Mutating an antibody against an archaeal ferredoxin

The target is an archaeal ferredoxin: MKISIDQEGCTECGECVSACSEVFELKDGEKANIVEKYQSDSPATGEVDDGLKDCVQDAVDSCPVDVINVE

The starting antibody Fv, numbered sequentially along each chain, is: VH: QVQLQESGPGLVKPSQTLSLTCSFSGFYLKSKYLAAGWIRQPSGKGLEWLAHISADDDKYYNPSLKSRLTISKDTSKNQVSLKITSVTAADTAVYFCARDHLSFRFIKDWGQGTLVTVSS VL: DIQMTQSTSSLSASVGDRVTITCRASQDIDGYLSWYQQKPGKAVKLLIYYADKLMSGVPSRFSGSGSGTDYTLTISSLQQEDFATYFCLQGDSYPWTFGQGTKLEIK

The two are predicted to dock like this:
């Protein structure tokens, strides 16, 4: 599963971290990013295996502004 | 893209049951963050929230319709349905399907609406 | 039931005007207020959630404010496409309830 975050649209609400802290993090004063373990090309892109699909989908659903996308 | 598509009978006779179905595309009702439900608007009047149902099958109804409402979901078809029993002319309205965000408690996405007329 | 009051049912304004629409709740709704735009023939559009959070893709001339019982939608410089009906919604308590709407018309 490939993940991307539109960080410009992120409101820093923290819902994605509450839904899936294994994959998402929110550092003080920054936009949400993908934790380093799962990052691909940047803090805004990553990839996870099937074991994390449900957790990532919860984060997608939790986002009020729809900035988290999956493939 | 997220899309909600209402399907309804168009015309219903008084005292009958009004049945509505909403088909989703671009998402599934699986997480605790989302609900799907129904809003209506009589011609030239305000909006009235009717009901919504969560992924966990928690159901909430507007009590002003005196338990005439039944909301249900069919996860295999990616659909939500509403029934309104014993309809009268007062139930004539445009009916909207909605996807609700439960953490911040707002209506995130609306369907285009379907007109239902109650008439002899 | 929480009653939501939009004291102005119709408001006339010109392109470029600053417009303010207010919504009052019959009890404290703890910021669980959202604003919607409705135009004939188009899907209802969410503008603002949780009192002051701008939805993705909504122009920055729209803003929300307020707390407790009193909430405000502001359009800083009115555009031609902003002529519509505006509703507030409280989600603090079931049933969720809408304001009556404010129709914004061209002067």
């Amino acid at each position: 599963m490939k993940i991307s975050i539109d960080q410009e649209g992120c409101t820093e609400c923290g819902e994605c971290v509450s839904a899936c802290s294994e994959v998402f993090e929110l550092k003080d004063g920054e936009k949400a990013n993908i934790v380093e373990k799962y990052q691909s090309d940047s803090p805004a892109t990553g990839e996870v295996d099937d074991g994390l699909k449900d957790c990532v989908q919860d984060a997608v659903d939790s986002c009020p502004v729809d900035v988290i996308n999956v493939e | 893209q997220v899309q909600l598509q209402e399907s309804g009978p168009g015309l219903v006779k008084p005292s009958q049951t009004l049945s509505l179905t909403c088909s989703f595309s671009g998402f599934y009702l699986k997480s605790k963050y989302l609900a799907a439900g129904w809003i209506r608007q009589p011609s030239g009047k305000g909006l009235e929230w009717l009901a919504h149902i969560s992924a966990d099958d928690d159901k909430y109804y507007n009590p002003s319709l005196k338990s005439r409402l039944t909301i249900s979901k069919d996860t295999s078809k990616n659909q939500v349905s509403l029934k309104i029993t014993s309809v009268t002319a007062a139930d004539t309205a445009v009916y909207f399907c909605a996807r609700d965000h439960l953490s911040f408690r707002f209506i995130k996405d609306w369907g285009q609406g379907t007109l239902v007329t109650v008439s002899s | 039931d929480i009653q939501m009051t939009q004291s102005t049912s119709s408001l006339s304004a010109s392109v470029g005007d600053r417009v303010t629409i207010t919504c009052r709740a019959s009890q404290d709704i703890d910021g669980y207020l959202s604003w919607y735009q409705q135009k004939p023939g188009k899907a209802v559009k969410l503008l603002i959630y949780y009192a002051d959070k701008l939805m993705s893709g909504v122009p920055s001339r729209f803003s929300g404010s307020g707390s407790g019982t009193d909430y405000t939608l502001t359009i800083s410089s009115l555009q031609q496409e902003d002529f519509a009906t505006y509703f507030c919604l409280q989600g603090d308590s079931y049933p969720w309830t809408f304001g009556q709407g404010t129709k914004l018309e061209i002067k």

All structures and binding effects described here are computed, and none has been measured.

Q: Light-chain Ser56 rests against target Val65. Is any binding penalty predicted from p.Ser56His?

A: None, and no real bonus either. His56 hydrogen-bonds to target Asp6 and touches Gly9 and Val67, while light-chain Tyr49 gains a hydrogen bond to target Thr11. Target Asp66 forms a salt bridge with heavy-chain Arg99 but also nears the like charge of heavy-chain Asp109, so gains and costs may cancel. The starting design remains the parent, the best design so far, on which the next variant is built.

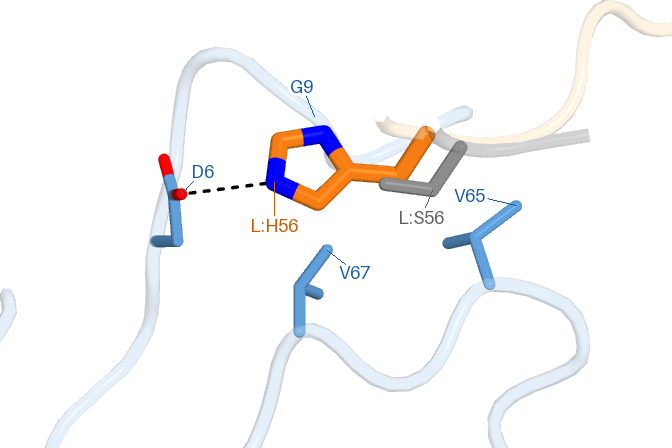
Light-chain p.Ser56His is shown near target Asp6, Gly9, Val65 and Val67, with the old side chain gray, the new one orange and target residues blue. These views use one predicted model apiece and draw its polar contacts as dashes; the discussion ignores those that don't recur across predictions.

Q: Heavy-chain Ser31 hydrogen-bonds to target Asp61, heavy-chain Leu34 leans on that same aspartate, and heavy-chain Phe106 meets target Pro64. Which tag fits p.Ser31Asn + p.Leu34Ile + p.Phe106Met: better, worse or tie?

A: Worse, by a wide predicted margin. The complex cannot be modelled reliably, so there are no new contacts to read, and the loss cannot be assigned to any one mutation.

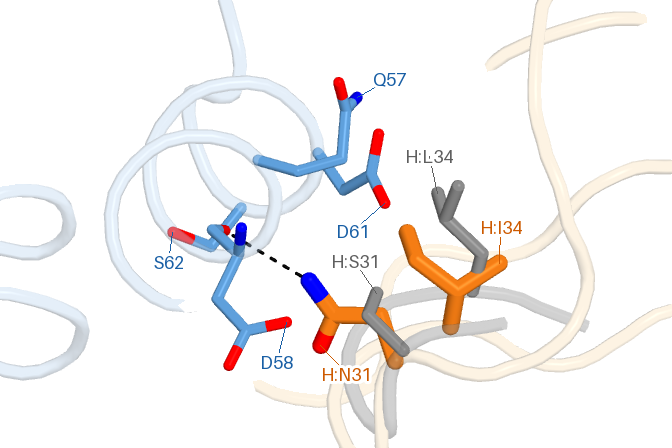
Heavy-chain p.Ser31Asn + p.Leu34Ile is shown beside target Gln57, Asp58, Asp61 and Ser62.

Q: Heavy-chain p.Ser31Phe alone replaces the serine bonded to target Asp61. Could you tell me whether it loses or gains predicted affinity relative to the parent?

A: It loses a great deal, and no dependable binding arrangement emerges. Phenylalanine lacks the hydroxyl that serine can offer a carboxylate, and its ring may be too bulky beside this target helix.

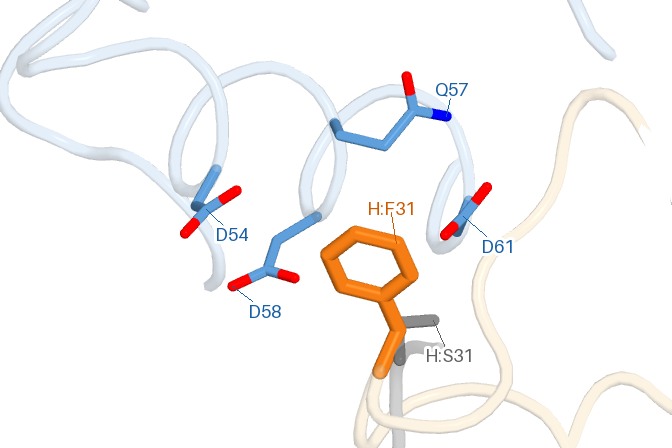
Heavy-chain p.Ser31Phe is shown with target Asp54, Gln57, Asp58 and Asp61.

Q: Heavy-chain Tyr33 lies against target Ala19, Asp61 and Ser62. Heavy-chain Phe106 touches target Pro64, and light-chain Tyr49 covers target Pro64 and Val65. Any penalty from heavy-chain p.Tyr33Thr + p.Phe106Arg + light-chain p.Tyr49Leu?

A: Yes, a large predicted penalty, with the antibody's placement left uncertain. Removing three aromatic rings together probably strips away much of the packing surface, though their separate costs are unknown.

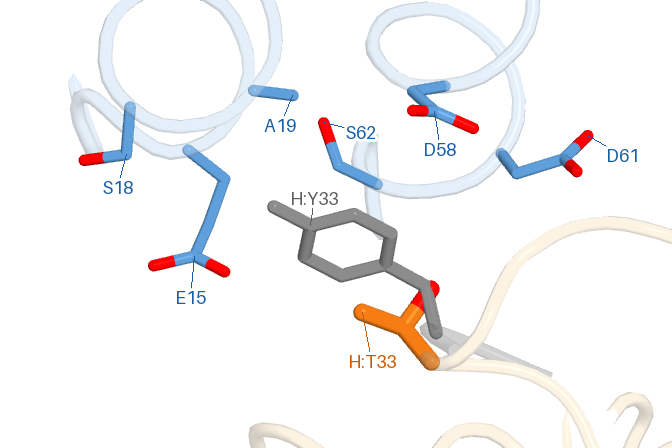
Heavy-chain p.Tyr33Thr is laid onto the parent's pose, near target Ala19, Asp61 and Ser62.

Q: Heavy-chain Arg99, in CDR-H3, only grazes target Asp66. Would you tag p.Arg99Tyr better, worse or tie?

A: Far worse in the prediction, which offers no trustworthy complex. So faint a contact does not explain the loss. Arginine may matter for its positive charge near an acidic surface, or for the shape of its own loop.

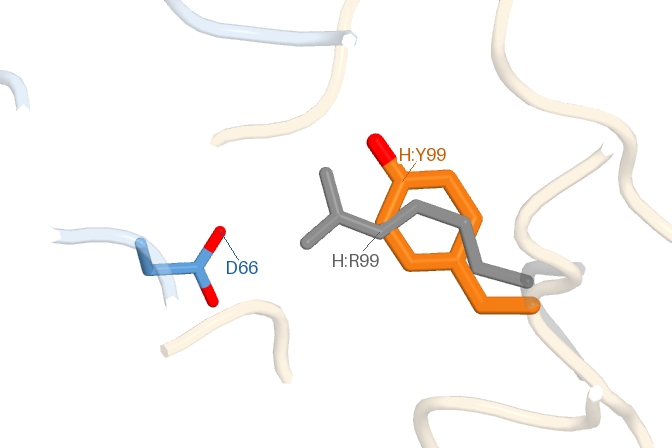
Heavy-chain p.Arg99Tyr is shown with target Asp66.

Q: Heavy-chain Tyr28 just brushes target Asp61, while heavy-chain Ser54 and Tyr60 make no lasting target contact. Please tell me, does p.Tyr28Arg + p.Ser54Thr + p.Tyr60Glu lose or gain affinity?

A: Neither gain nor loss is predicted, and the parent stays. The new residues are as peripheral as the old, which probably explains the tolerance. Heavy-chain Ser31 picks up a contact with target Asp58, without evident benefit.

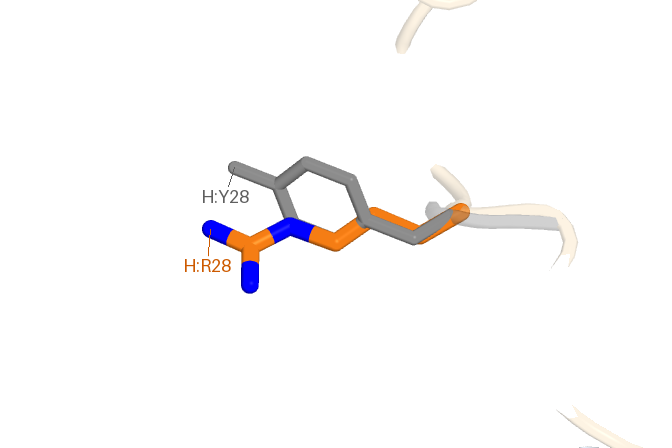
Heavy-chain p.Tyr28Arg is shown with no target residue close enough to draw.

Q: Heavy-chain Phe106 sits against target Pro64. Any binding penalty from p.Phe106Val on its own?

A: Yes, a steep computed penalty, and the binding mode becomes unclear. Aromatic rings pack well against proline, and valine is probably too short to fill the same space.

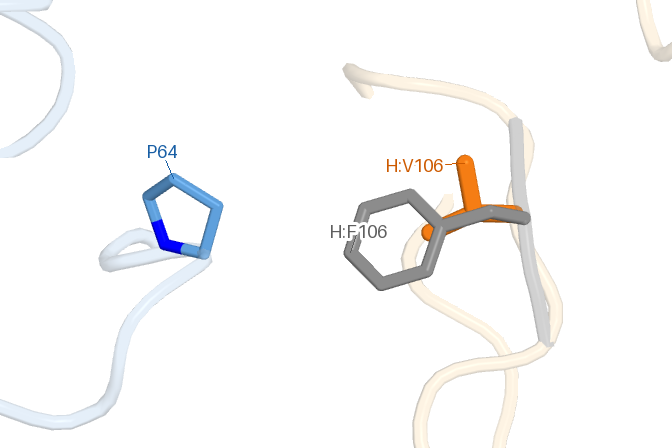
Heavy-chain p.Phe106Val is shown beside target Pro64.

Q: Heavy-chain Phe104 contacts target Cys13, Glu15 and Pro64. Light-chain Tyr49 covers target Pro64 and Val65, and light-chain Ser56 also touches that valine. How would you tag heavy-chain p.Phe104Trp + light-chain p.Tyr49Val + p.Ser56Gly: better, worse or tie?

A: Better, by a large predicted margin, and this variant becomes the parent. Trp104 keeps the old contacts and adds a hydrogen bond to target Glu15. Val49 retains target Pro64, and Gly56 makes a backbone-to-backbone hydrogen bond with target Val65.

Nearby, light-chain Lys53 and Met55 reach target Thr11 and Asp66, respectively. Heavy-chain His101 trades packing against target Ser62 for a hydrogen bond to the Asp61 backbone. Heavy-chain Ser103 and Lys108 lose their respective hydrogen bonds to target Glu15 and the Cys63 backbone. Tryptophan's ring NH suits a carboxylate, and the smaller light-chain residues may let the target loop settle closer, but no single mutation can be credited.

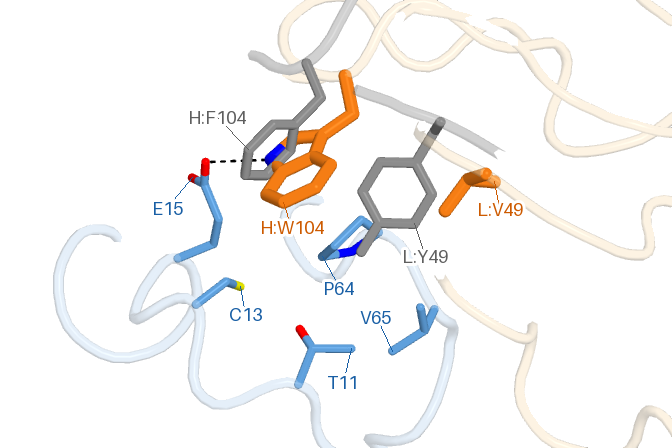
Heavy-chain p.Phe104Trp + light-chain p.Tyr49Val is shown with target Thr11, Cys13, Glu15, Pro64 and Val65.

Q: Heavy-chain Leu34 touches target Asp61, heavy-chain His101 bonds to the backbone of target Asp61 and Ser62, and light-chain Gly56 bonds to that of target Val65. Can you say whether heavy-chain p.Leu34Ile + p.His101Asp + light-chain p.Gly56Val loses or gains affinity?

A: It loses heavily in predicted affinity and yields no reliable structure of the complex. Aspartate cannot donate hydrogen bonds as histidine does, and it brings negative charge to an acidic patch. Either of the other mutations could also contribute.

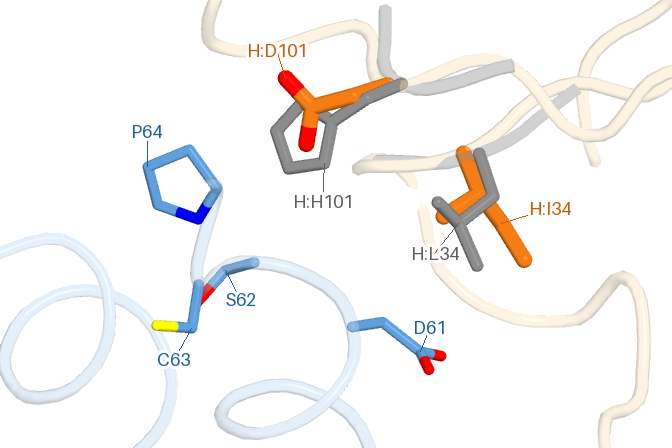
Heavy-chain p.Leu34Ile + p.His101Asp is shown with target Asp61, Ser62, Cys63 and Pro64.

Q: Heavy-chain Ser31 bonds to target Asp61, heavy-chain Trp104 engages target Cys13, Glu15 and Pro64, and light-chain Leu54 scarcely reaches target Val65. Any penalty from heavy-chain p.Ser31His + p.Trp104Phe + light-chain p.Leu54Val?

A: Yes, a severe one is predicted, and the new contacts cannot be trusted. Phenylalanine gives up the donor for target Glu15, and histidine may crowd position 31, although this variant tests neither idea separately.

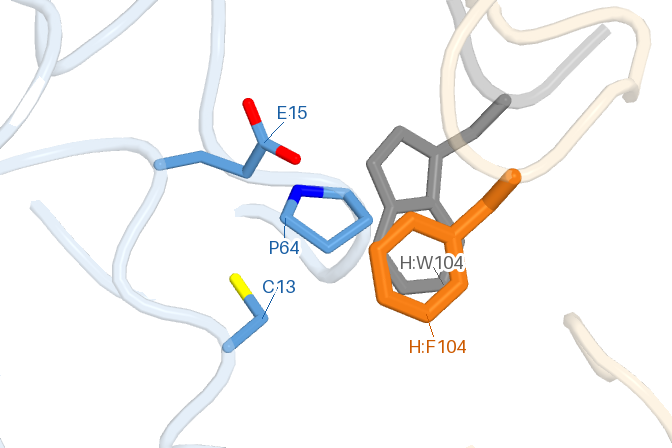
Heavy-chain p.Trp104Phe is shown with target Cys13, Glu15 and Pro64.

Q: Light-chain Val49, a framework residue, presses against target Pro64. Is p.Val49Ile better, worse or a tie?

A: Worse, as computed. Ile49 still touches target Pro64, so the contacts do not explain the drop. Perhaps the extra carbon fits poorly in the arrangement this parent adopts.

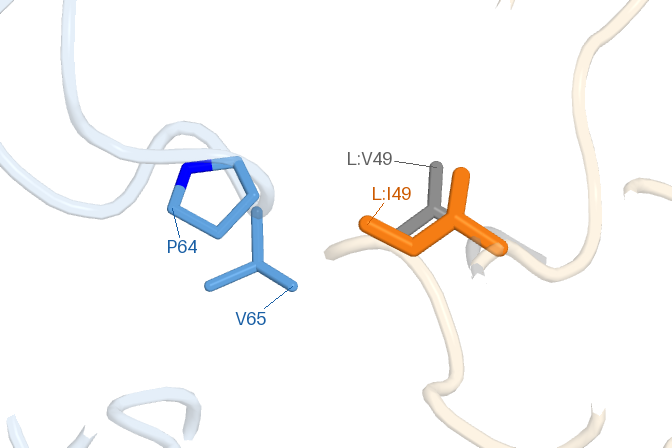
Light-chain p.Val49Ile is shown beside target Pro64 and Val65.

Q: Heavy-chain His101 holds the backbone of target Asp61 and Ser62. Light-chain Lys53 meets target Thr11, and light-chain Met55 lies along target Val65 and Asp66. Would you tell me whether heavy-chain p.His101Tyr + light-chain p.Lys53Gln + p.Met55Trp loses or gains affinity?

A: It is predicted to lose a lot, with no convincing placement on the target. Larger rings at positions 101 and 55 may crowd the interface, but the cause is not isolated.

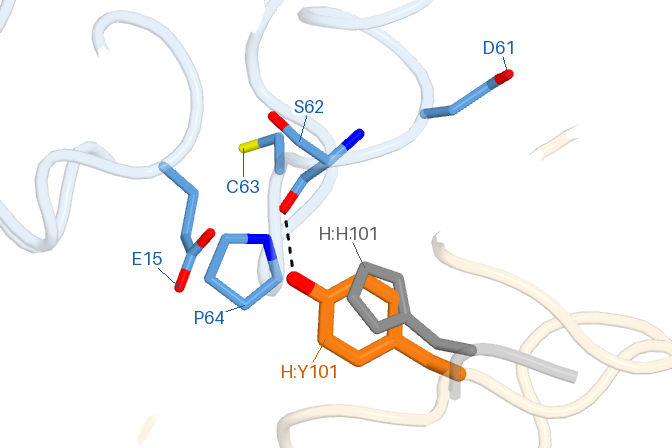
Heavy-chain p.His101Tyr is shown with target Glu15 and Asp61 through Pro64.

Q: Light-chain Gly56 holds target Val65 through a backbone hydrogen bond. Any binding penalty from p.Gly56His?

A: None; it is a predicted bonus, and this variant becomes the parent. His56 keeps the backbone bond, hydrogen-bonds to target Asp6, and rests against Asp6 and Asp66. Histidine here only tied with serine in the starting design, where it lacked the backbone bond. Its value therefore seems to depend on how the surrounding residues seat the loop.

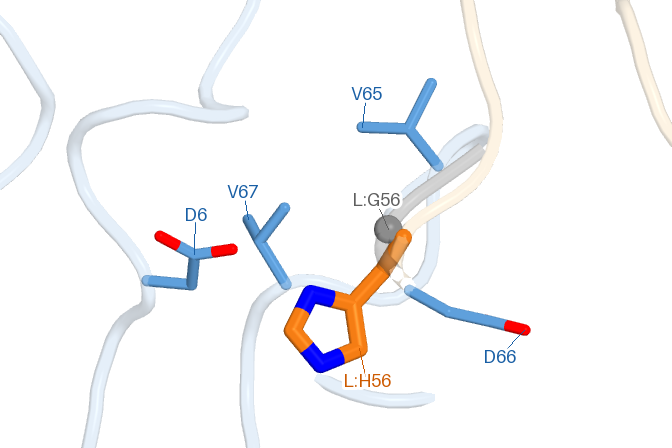
Light-chain p.Gly56His is shown with target Asp6, Val65, Asp66 and Val67.

Q: Heavy-chain Tyr33 now spans target Ala19, Asp58, Asp61 and Ser62. Light-chain Val49 touches target Pro64, and light-chain His56 engages target Asp6, Val65 and Asp66. Which tag suits heavy-chain p.Tyr33Gln + light-chain p.Val49Pro + p.His56Phe: better, worse or tie?

A: Much worse, by prediction. Gln33 exchanges broad packing for a hydrogen bond to target Glu15, and Pro49 only skims target Pro64 and Val65. Phe56 keeps its backbone bond and packing, adding target Val67, but cannot hydrogen-bond to Asp6.

Heavy-chain Ser31 and His101 both lose their bonds to target Asp61, the former bonding to target Ser62 and the latter touching target Pro64. Heavy-chain Arg99 gains a salt bridge to target Asp61. The heavy chain seems to shift on the helix, with the new contacts failing to repay those lost.

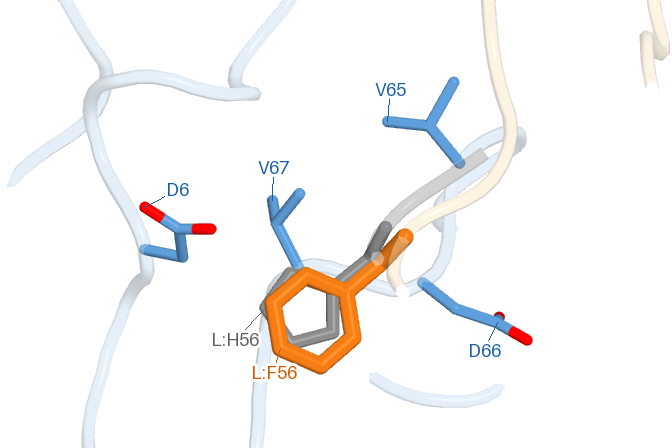
Light-chain p.His56Phe is shown with target Asp6, Val65, Asp66 and Val67.

Q: Heavy-chain Tyr33 covers that same helical patch, heavy-chain Leu34 touches target Asp61, and light-chain Lys53 touches target Thr11. Could you tell me whether heavy-chain p.Tyr33Thr + p.Leu34Tyr + light-chain p.Lys53Phe loses or gains affinity?

A: It loses predicted affinity sharply. Thr33 reaches only target Ser62, Tyr34 touches target Asp61 and bonds to its backbone, and Phe53 stays on target Thr11. Heavy-chain Ser31 and His101 again let go of target Asp61 as heavy-chain Arg99 pairs with it. His101 gains contact with target Pro64, and heavy-chain Ser103 bonds to target Glu15. The repeated rearrangement suggests that Tyr33 helps position the heavy chain, though it is never mutated alone.

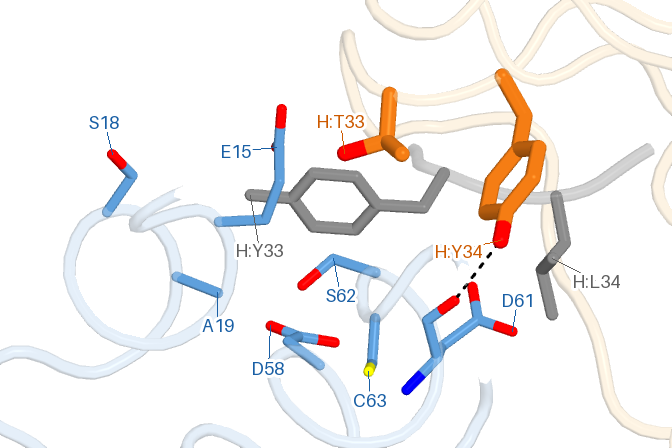
Heavy-chain p.Tyr33Thr + p.Leu34Tyr is shown near target Glu15, Ala19, Asp58, Asp61 and Ser62.

Q: Heavy-chain Ala35 and Ala55 have no persistent target contact, and light-chain Lys53 rests on target Thr11. Any penalty from heavy-chain p.Ala35Gly + p.Ala55Lys + light-chain p.Lys53Met?

A: None; the prediction is a bonus, and all three mutations are kept. Met53 touches target Pro64 and Val65 as well as Thr11, plausibly because a flexible, nonpolar side chain suits that surface. Heavy-chain Gly35 and Lys55 still make no steady contact, but may act indirectly. Heavy-chain Lys32 gains a salt bridge to target Asp58, while heavy-chain Ser31 loses its packing against target Asp61 but keeps the hydrogen bond. Each mutation's share of the gain is unknown.

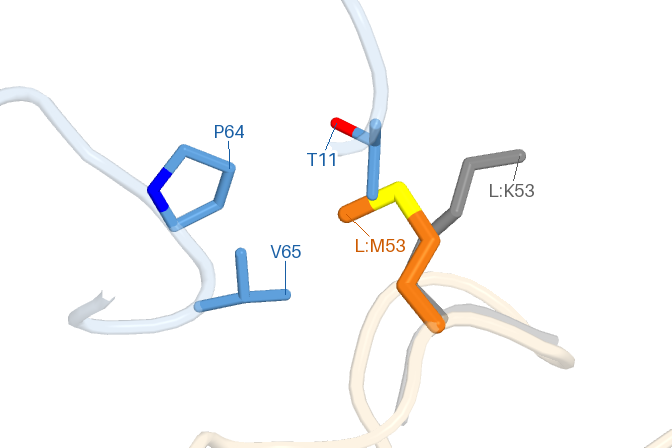
Light-chain p.Lys53Met is shown with target Thr11, Pro64 and Val65.

This variant is the best overall, predicted to bind far better than the start and with a confidently modelled interface. It carries heavy-chain p.Ala35Gly + p.Ala55Lys + p.Phe104Trp and light-chain p.Tyr49Val + p.Lys53Met + p.Ser56His.

Its sequence is: VH: QVQLQESGPGLVKPSQTLSLTCSFSGFYLKSKYLGAGWIRQPSGKGLEWLAHISKDDDKYYNPSLKSRLTISKDTSKNQVSLKITSVTAADTAVYFCARDHLSWRFIKDWGQGTLVTVSS VL: DIQMTQSTSSLSASVGDRVTITCRASQDIDGYLSWYQQKPGKAVKLLIVYADMLMHGVPSRFSGSGSGTDYTLTISSLQQEDFATYFCLQGDSYPWTFGQGTKLEIK

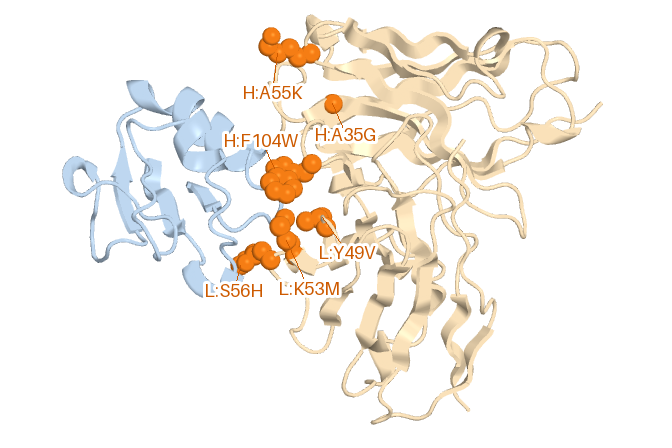
The whole final complex is shown with the target pale blue, the antibody pale orange and side chains that differ from the start as orange spheres.

For this ferredoxin, the predictions favor nonpolar cover over the target's Pro64 and Val65 loop. That means aromatic rings at heavy-chain 104 and 106, a compact valine at light-chain 49, and flexible methionines at light-chain 53 and 55. Heavy-chain Tyr33 and Leu34 extend the packing onto the neighboring helical surface.

Around that center, they favor hydrogen-bond donors and positive charges facing the acidic rim. Heavy-chain Ser31, Lys32, Trp104 and Lys108 pair with target Asp61, Asp58, Glu15 and Asp66, respectively. Heavy-chain His101 holds the target's helix backbone, and light-chain His56 holds target Asp6 and the Val65 backbone.

Single mutations argue against a bulky ring at heavy-chain 31, tyrosine in place of heavy-chain Arg99, a short side chain at heavy-chain 106, and isoleucine in place of light-chain Val49. With less certainty, because the evidence comes from combined mutations, the predictions also favor leaving heavy-chain Tyr33 and His101 alone.